Designing a minibinder against a Kribbella lipoprotein

How does a small protein grip a surface made mostly of loops? That is the problem posed by this site on a lipoprotein from Kribbella, where acidic and basic side chains lie among hydrophobic ones and exposed backbone. A binder has to cover the greasy parts while offering partners to the polar groups it shields from water.

Here is the target: MLLLLAVGCASLTGCGPGQSGMIGLSVDDAGRTIVVLQDCKGDIDKLKLVMLGRLKTDPETVLVEWSNPKSPKGVVQFPLVEGAGKWKPQSPVPEFDVTRHYQLRGKKENDWSNAIDITFTPTELKDLQPGQVLRWKRGLGEANEIVTMDEYTPKDCG

And here is our starting binder, 72 residues long: MSFYDELAEKAKIIEKLLSPSQAEEIKKLLEEQATFVKEEDGWKYYKDKDGKYYALGEEGDDGLYRYLIVKQ

Backbone model:
């Protein structure tokens, strides 16, 4: 009995999913929305852009998927719409509806690793300036925060 | 009709997937800043002083915790 409980605890702390990264959004000098993927372990290889339902009971819509099995550890940046390298969207990124909420999710295919997603509105994207990154303000609410790229990158892998 | 269904019909619910350590961080904040309401169907519901609802789920099969933020 006690040995089984100890093995279960060790499995939860030693073998379960850890923080694999986070997703933020920035903007470049040309006004393009930039995905900022922090991949703490080098194992995030799928991204998915979703339009959330207006109410939770409404179905969400998968708009765009990306797949990059060779994504490196560290911070990867690429334009959302145009993509870059192997981070090319598998379908066109649609025009955003200002009345809707969207979510960009990241994970390792067929594994328990994930990146902390970002839920955003088109208005939040329009308010970004170059050098800024929009990310979820970790806490109770859904609010995002704007940080500098320097503040974003080193502190969120742990 | 479950409490989840009651909330879901009236509001947008933002779901976050959390690692075990992130879920523990959120659990601490809920216990400090909100009041437990009920546990139902694997969800622990909380309500803050402004009347906003939150829910924290049990560890899923993927090892991640679901955290719900009820946005009205």
């Amino acid at each position: 009995m006690l040995l089984l409980l100890a093995v279960g605890c060790a499995s939860l702390t030693g073998c379960g999913p850890g923080q694999s990264g986070m997703i933020g959004l920035s903007v470049d000098d040309a006004g393009r929305t930039i995905v900022v993927l922090q991949d703490c372990k080098g194992d995030i290889d799928k991204l998915k852009l979703v339009m959330l339902g207006r109410l939770k009971t409404d179905p969400e819509t998968v708009l765009v998927e990306w797949s990059n099995p060779k994504s490196p550890k560290g911070v990867v940046q690429f334009p959302l719409v145009e993509g870059a390298g192997k981070w090319k969207p598998q379908s066109p990124v649609p025009e955003f509806d200002v009345t809707r909420h969207y979510q960009l999710r990241g994970k390792k295919e067929n594994d328990w690793s994930n990146a902390i997603d970002i839920t955003f509105t088109p208005t939040e994207l329009k308010d970004l300036q170059p050098g800024q990154v929009l990310r979820w303000k970790r806490g109770l609410g859904e609010a995002n925060e704007i940080v500098t790229m320097d503040e974003y990158t080193p502190k969120d892998c742990g | 009709m479950s409490f989840y269904d009651e909330l879901a019909e009236k509001a947008k619910i933002i779901e976050k997937l959390l690692s075990p350590s992130q879920a523990e961080e959120i659990k601490k904040l809920l216990e400090e800043q909100a009041t437990f309401v009920k546990e139902e169907d694997g969800w622990k519901y909380y309500k803050d002083k402004d009347g906003k609802y939150y829910a924290l789920g049990e560890e899923g099969d993927d090892g991640l915790y679901r955290y719900l933020i009820v946005k009205q």

All the structures are computed, and every effect on binding is an estimate from them that no experiment has checked. In each round, a script makes changes to the best design so far, which we call the parent.

Round 1. With A to G at position 11, L to I at 17 and L to A at 29, the binder is expected to bind less tightly. In the parent, L29 on the second helix rests against the target's G139 and L140, while loop residue A11 and first-strand residue L17 only graze the target. The variant has no reliable placement, so we cannot read its new contacts. Alanine may give up useful packing and glycine may loosen the loop, but we cannot separate their effects. We keep the starting design.

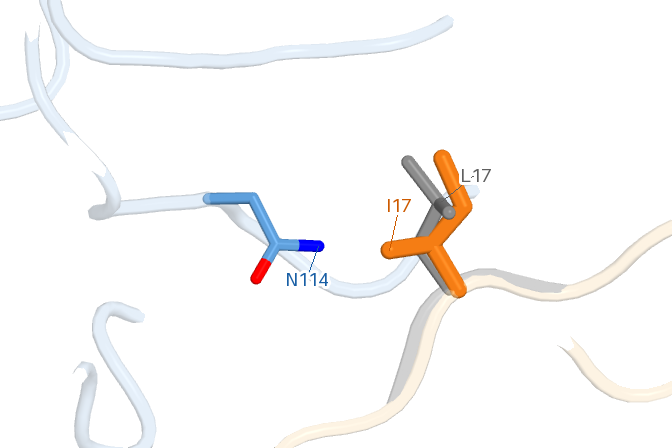
L to I at position 17 is overlaid on the parent's pose near target N114, with the old side chain gray, the new one orange and the target blue. Throughout, dashed lines are the polar contacts of just the one model drawn; the text follows the consensus of the predictions, so the two can differ.

Round 2. What E to H at position 9, Q to E at 22 and K to S at 71 produce is much tighter predicted binding. On the second helix, binder E22 keeps the glutamine's packing on target I116 and adds a hydrogen bond to Q19 and a salt bridge to R138, a natural partner for a carboxylate. On the first helix, H9 lies against target T57, where the glutamate only brushed L55. On the fifth strand, S71 hydrogen-bonds to target E142 in place of lysine's salt bridge. The binder's A8 and K16 also gain hydrogen bonds to the target's backbone. The changes share the credit, and this becomes the parent.

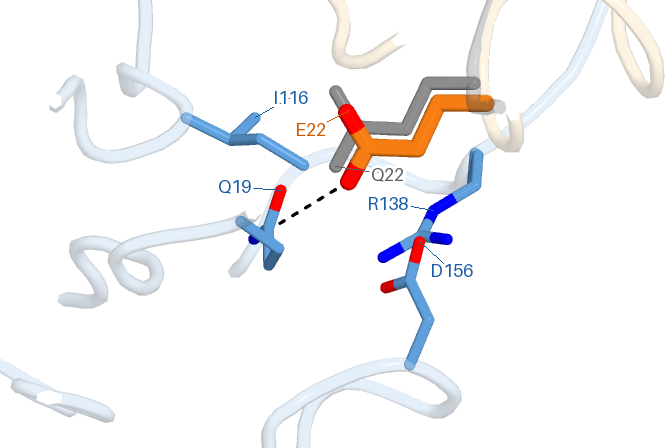
Q to E at position 22 is shown with target Q19, I116, R138 and D156.

Round 3. Assuming the binder acquires A to G at position 11, I to R at 13 and K to E at 16, the complex is predicted to be far less stable. The parent holds target K56 through a backbone hydrogen bond from A11 and packing from I13. Its K16, on the first strand, pairs with target D117 and leans on W136. The variant finds no convincing fit. Putting an acid beside that aspartate is a plausible cause, though the other changes may contribute.

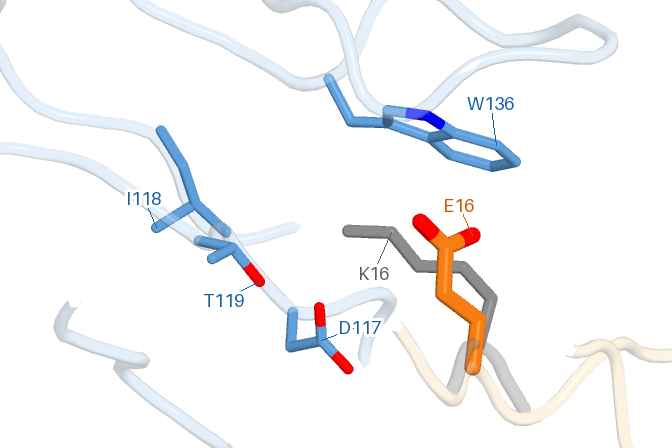
K to E at position 16 is overlaid on the parent's pose beside target D117, I118, T119 and W136.

Round 4. If you change I to S at position 13 and L to F at 64, predicted binding goes down sharply. The parent's I13, on the first strand, lies along target K56, and its loop residue L64 meets target N114. Where the variant sits is uncertain. Serine offers little to lysine's hydrocarbon stem, and a rigid phenyl ring may fit poorly in the polar surroundings of the loop.

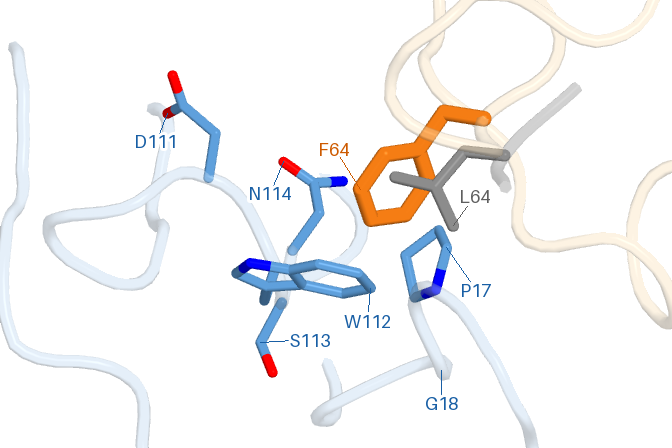
L to F at position 64 is shown among target P17, G18, D111, W112, S113 and N114.

Round 5. Once E to R at position 15 and L to D at 64 are introduced, the modelled interaction weakens greatly. The parent's E15, on the first strand, only skims target Q103 and D117, so its contacts explain little. Aspartate at 64 may sacrifice leucine's packing on target N114 and bring negative charge near D111, but we have no dependable arrangement in which to check that.

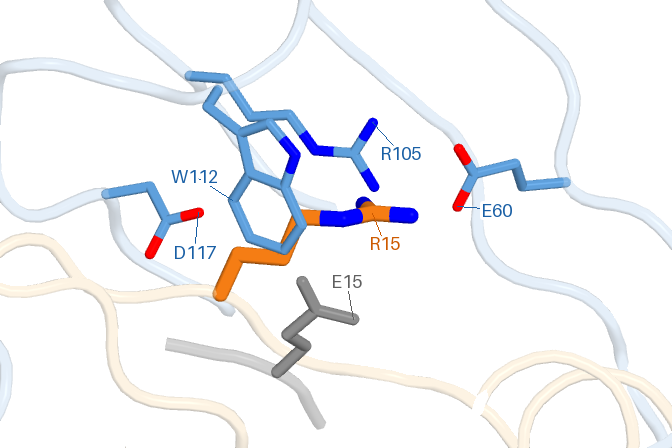
E to R at position 15 is shown with target E60, R105, W112 and D117.

Round 6. Swapped into the parent, I to V at position 14 and Y to W at 54 severely impair predicted binding. Both look conservative, yet the binder no longer has a clear seat. In the parent, first-strand I14 lightly touches target L52, Q103, T119 and E142, and fourth-strand Y54 presses against target L140. Perhaps valine is too short, or tryptophan too bulky for the space around that leucine.

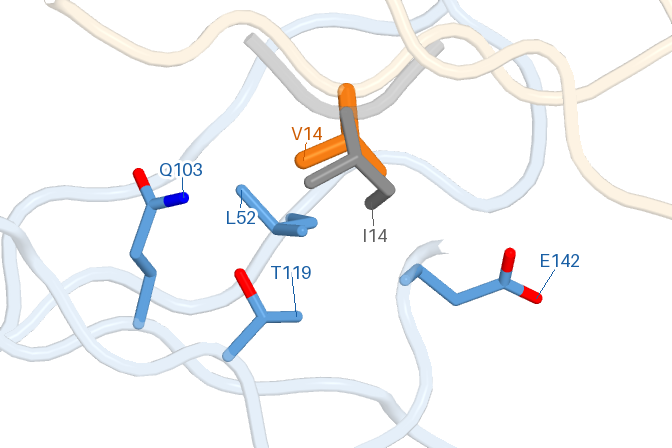
I to V at position 14 is overlaid on the parent's pose with target L52, Q103, T119 and E142.

Round 7. With L to R at position 17 and L to N at 18, the binder is expected to bind far less tightly. These first-strand leucines cover the target's N114 and W136, respectively, and the variant cannot be placed with any assurance. Asparagine is probably a poor substitute for leucine against an indole ring, although the arginine could also be responsible.

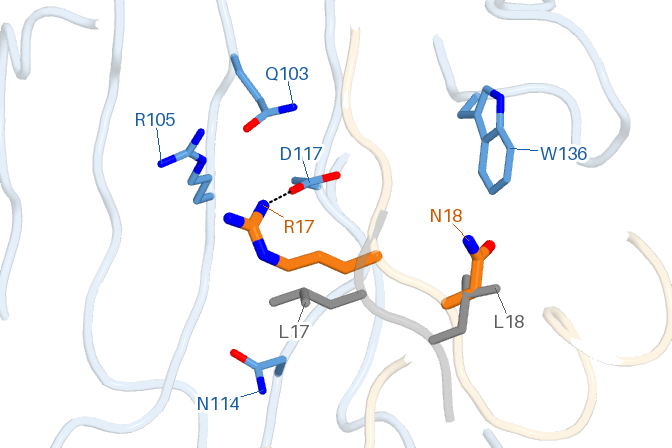
L to R at position 17 and L to N at 18 are shown with target Q103, R105, N114, D117 and W136.

Round 8. What A to S at position 8 and G to I at 63 produce is much weaker computed binding. The parent's A8, on the first helix, nestles against target K56 and makes backbone hydrogen bonds with K56 and T57. Its G63, in a loop, just reaches target P17. The new contacts are unresolved. Serine could disturb that close approach, and isoleucine could forbid a loop shape that glycine allows.

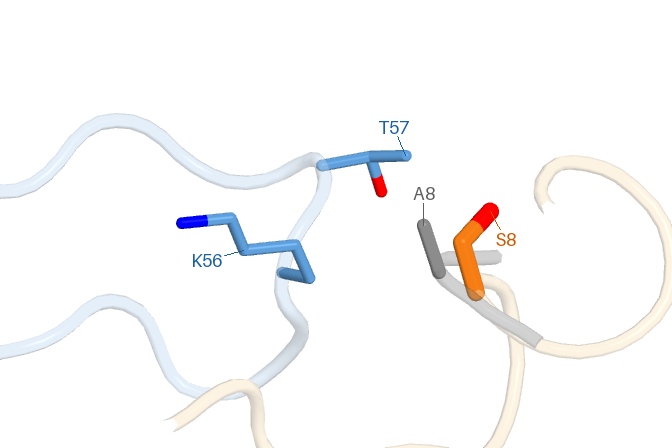
A to S at position 8 is overlaid on the parent's pose next to target K56 and T57.

Round 9. Assuming the binder acquires H to D at position 9 and E to N at 15, we expect a far less stable complex. No trustworthy binding geometry emerges. The parent's H9 rests on target T57, and aspartate may fail to replace that ring's packing. Binder E15 hardly meets the target, so the contacts leave its part unexplained. The parent is still the design from round 2.

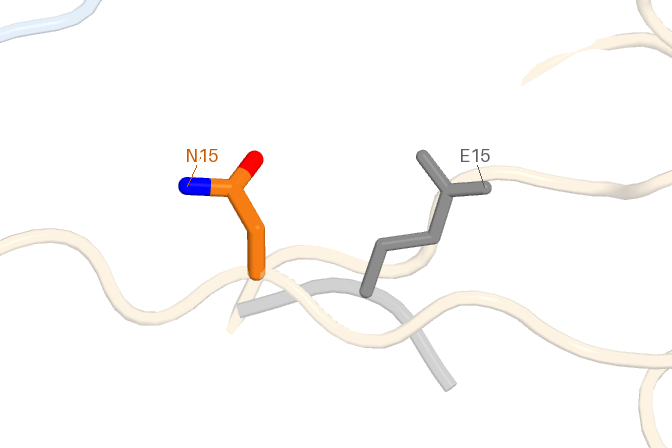
E to N at position 15 is shown, with no target residue near enough to draw.

Round 10. If you change K to I at position 12 and L to K at 64, predicted binding goes up. On the first strand, K12 hydrogen-bonds to the backbone of target G53 and R54 and touches H101; isoleucine gives up those bonds and packs against R54 and H101. In the binder's loop, K64 trades leucine's contact with target N114 for packing on P17 and a hydrogen bond to S20. Lysine, with its flexible stem and polar tip, may suit this mixed patch better than phenylalanine or aspartate. Either change could drive the gain, and both enter the new parent.

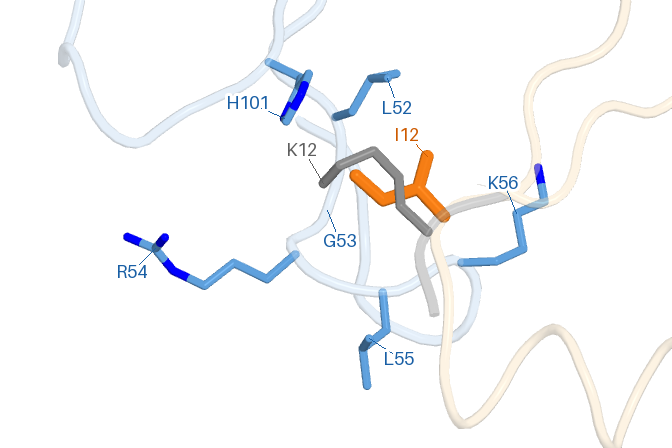
K to I at position 12 is shown with target L52 through K56 and H101.

Round 11. Once E to A at position 15 and E to Y at 25 are introduced, the interaction is predicted to weaken greatly. The parent's E25, on the second helix, forms a salt bridge with target R138, which tyrosine scarcely reaches. Position 15 stays marginal to the interface. Binder A8 also loses its backbone bond to target T57, and binder Y67 shifts a hydrogen bond from target G141 to L140. The missing charge pair is a likely contributor.

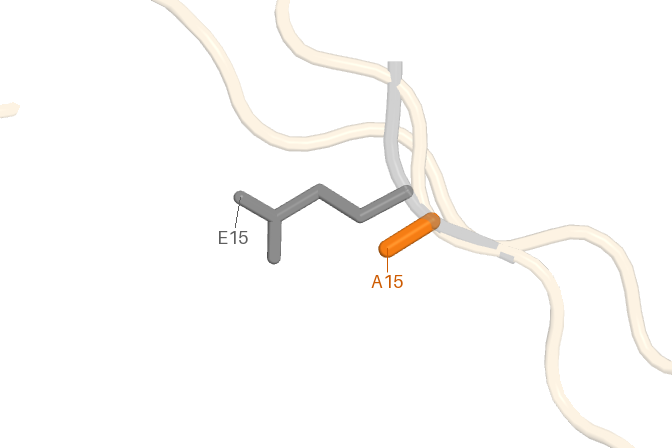
E to A at position 15 is shown, with no target residue within drawing range.

Round 12. Swapped into the parent, L to K at position 17 and P to K at 20 boost predicted binding. Where leucine lies against target N114, K17 forms a salt bridge with D111 and packs against S113. On the second helix, K20 gives up proline's contacts with target G16 and P17 and finds no lasting partner. Binder E22 is no longer close to the like charge of target D156, though binder D62 now sits near target D111. The new salt bridge is an appealing explanation, but it is not tested alone. We carry both lysines forward.

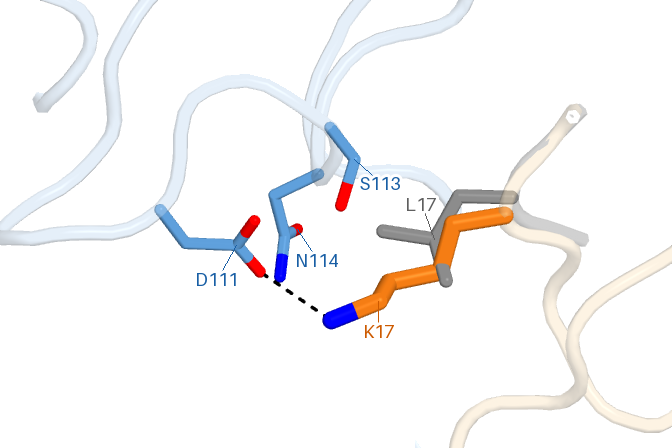
L to K at position 17 is shown with target D111, S113 and N114.

Round 13. With H to D at position 9, K to R at 16 and K to Q at 17, the binder is expected to bind much less tightly. The parent uses these residues to meet target T57, D117 and D111, respectively, and the variant has no well-defined position. Glutamine cannot reproduce the salt bridge at 17. Arginine keeps the charge at 16 with a different shape, and we cannot tell whether it would be tolerated alone.

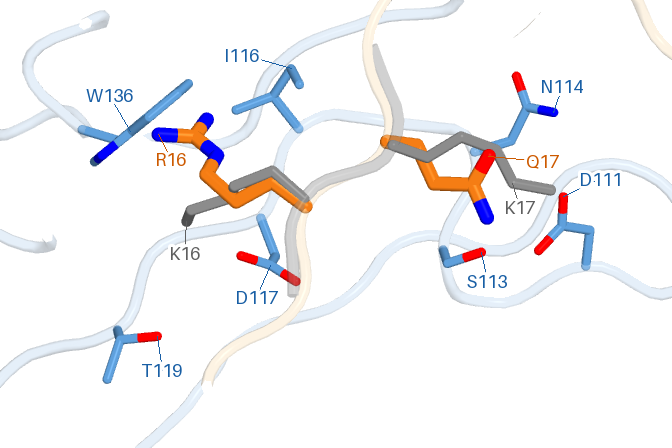
K to R at position 16 and K to Q at 17 are overlaid on the parent's pose among target residues including D111, S113, D117 and W136.

Round 14. What E to M at position 15 and E to R at 25 produce is weaker predicted binding. Methionine, like glutamate, only grazes target D117. Binder R25 packs against target R138 and hydrogen-bonds to its backbone, but replaces a salt bridge with neighbouring positive charges. The binder's E22 and K64 also lose hydrogen bonds to target Q19 and N114, respectively. As in round 11, an acid seems preferable at 25; arginine's new contacts may soften the loss here.

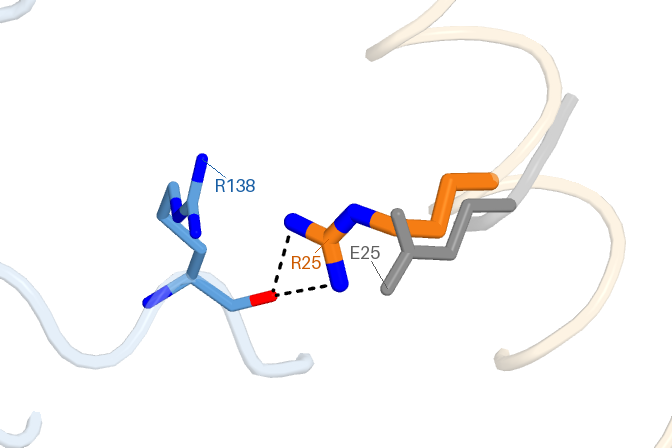
E to R at position 25 is shown beside target R138.

Round 15. Assuming the binder acquires H to Y at position 9, K to I at 10 and K to E at 16, the modelled complex is far less stable. On the parent's first helix, H9 meets target T57 and K10 barely reaches target L55. The variant's contacts cannot be trusted, but glutamate at 16 again removes a positive partner for target D117. Repulsion would fit both this result and round 3, though neither isolates it.

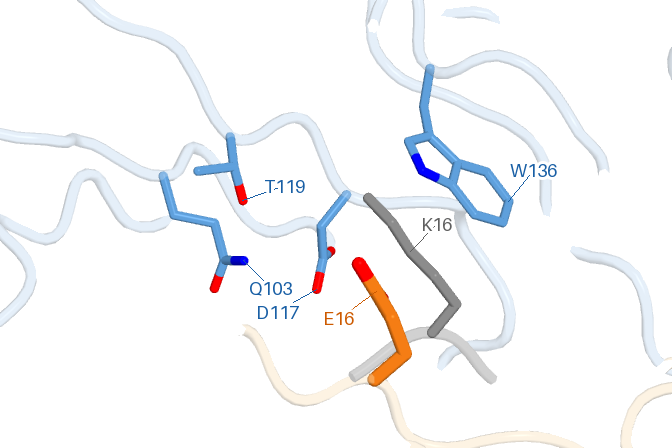
K to E at position 16 is shown with target Q103, D117, T119 and W136.

Round 16. If you change I to Y at both positions 13 and 26, predicted binding drops steeply. Binder Y13 still lies against target K56. On the second helix, Y26 extends isoleucine's contact with target G139 to W136 and L140, and hydrogen-bonds to the G139 backbone. Elsewhere, however, binder K17 loses its salt bridge to target D111, and binder L18 and L29 lose their packing on target W136 and G139. The larger rings may win local contacts by displacing the rest of the interface.

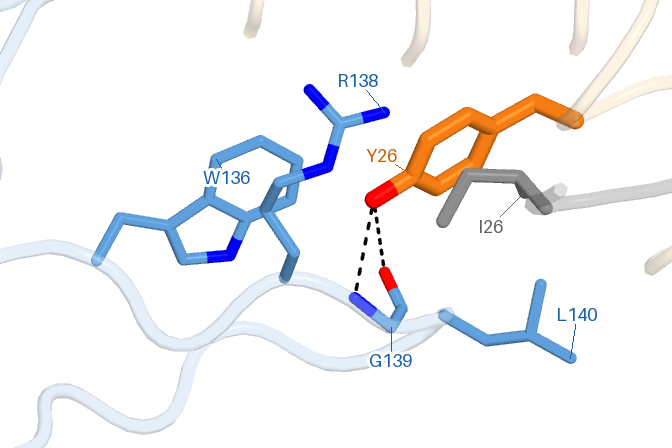
I to Y at position 26 is shown with target W136, R138, G139 and L140.

Round 17. Once I to T at position 14 and E to D at 15 are introduced, the computed interaction weakens greatly. In this parent, I14 sits against target T119 and E142, while E15 makes only glancing contact with target D117. The variant settles into no credible orientation. Threonine, like valine earlier, offers less hydrocarbon at 14, and aspartate is generally a poor strand former, so either could matter.

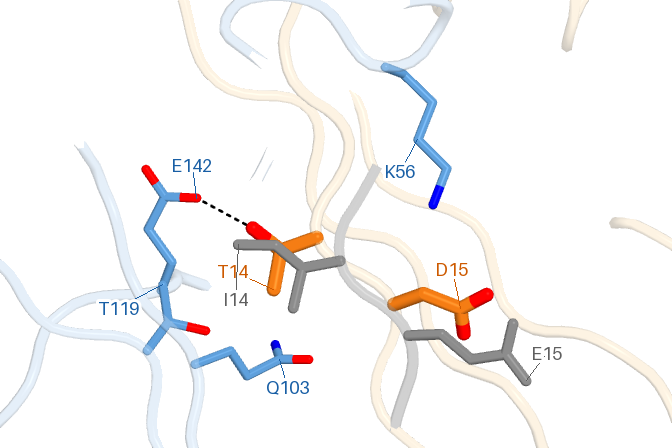
I to T at position 14 and E to D at 15 are shown with target K56, Q103, T119 and E142.

The best design, then, is the one from round 12, which combines the changes of rounds 2, 10 and 12. Its interface is modelled with confidence, and it is predicted to bind far more tightly than the start.

Here is its sequence: MSFYDELAHKAIIIEKKLSKSEAEEIKKLLEEQATFVKEEDGWKYYKDKDGKYYALGEEGDDGKYRYLIVSQ

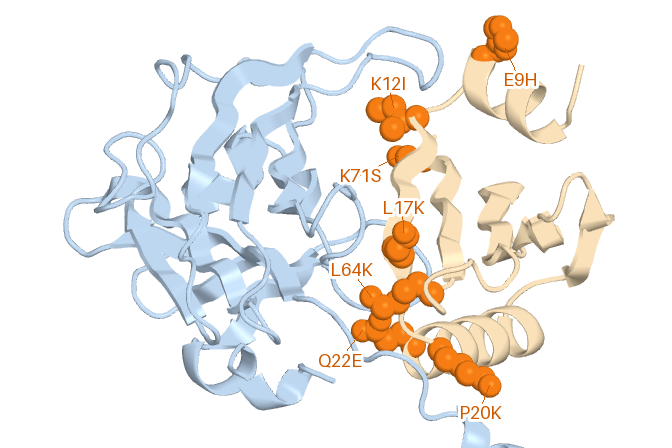
The whole final complex is shown with the target pale blue, the binder pale orange and the side chains that differ from the start as orange spheres.

So what does this target want? The predictions favor matched charges: binder lysines at 16 and 17 for target D117 and D111, glutamates at 22 and 25 for target R138, and K52 with a hydrogen-bonding S71 for target E142. They favor aliphatic side chains along the first strand, with isoleucines at 12, 13 and 14 and a leucine at 18 against target W136. The target's L140 is enclosed by the binder's L29, L30, Q33 and Y54. Alanines at 8 and 11 bond backbone to backbone with the target's K56 loop, with histidine at 9 packing alongside, and a lysine at 64 reaches target P17 and N114.

The predictions disfavor designs that put an acid at 16, remove the acid at 25, trim the hydrophobic side chains or crowd them with larger rings. Every design that replaces binder E15 also fares worse, for reasons its sparse contacts do not reveal. Because the changes always come in groups, each preference for a single position remains an inference.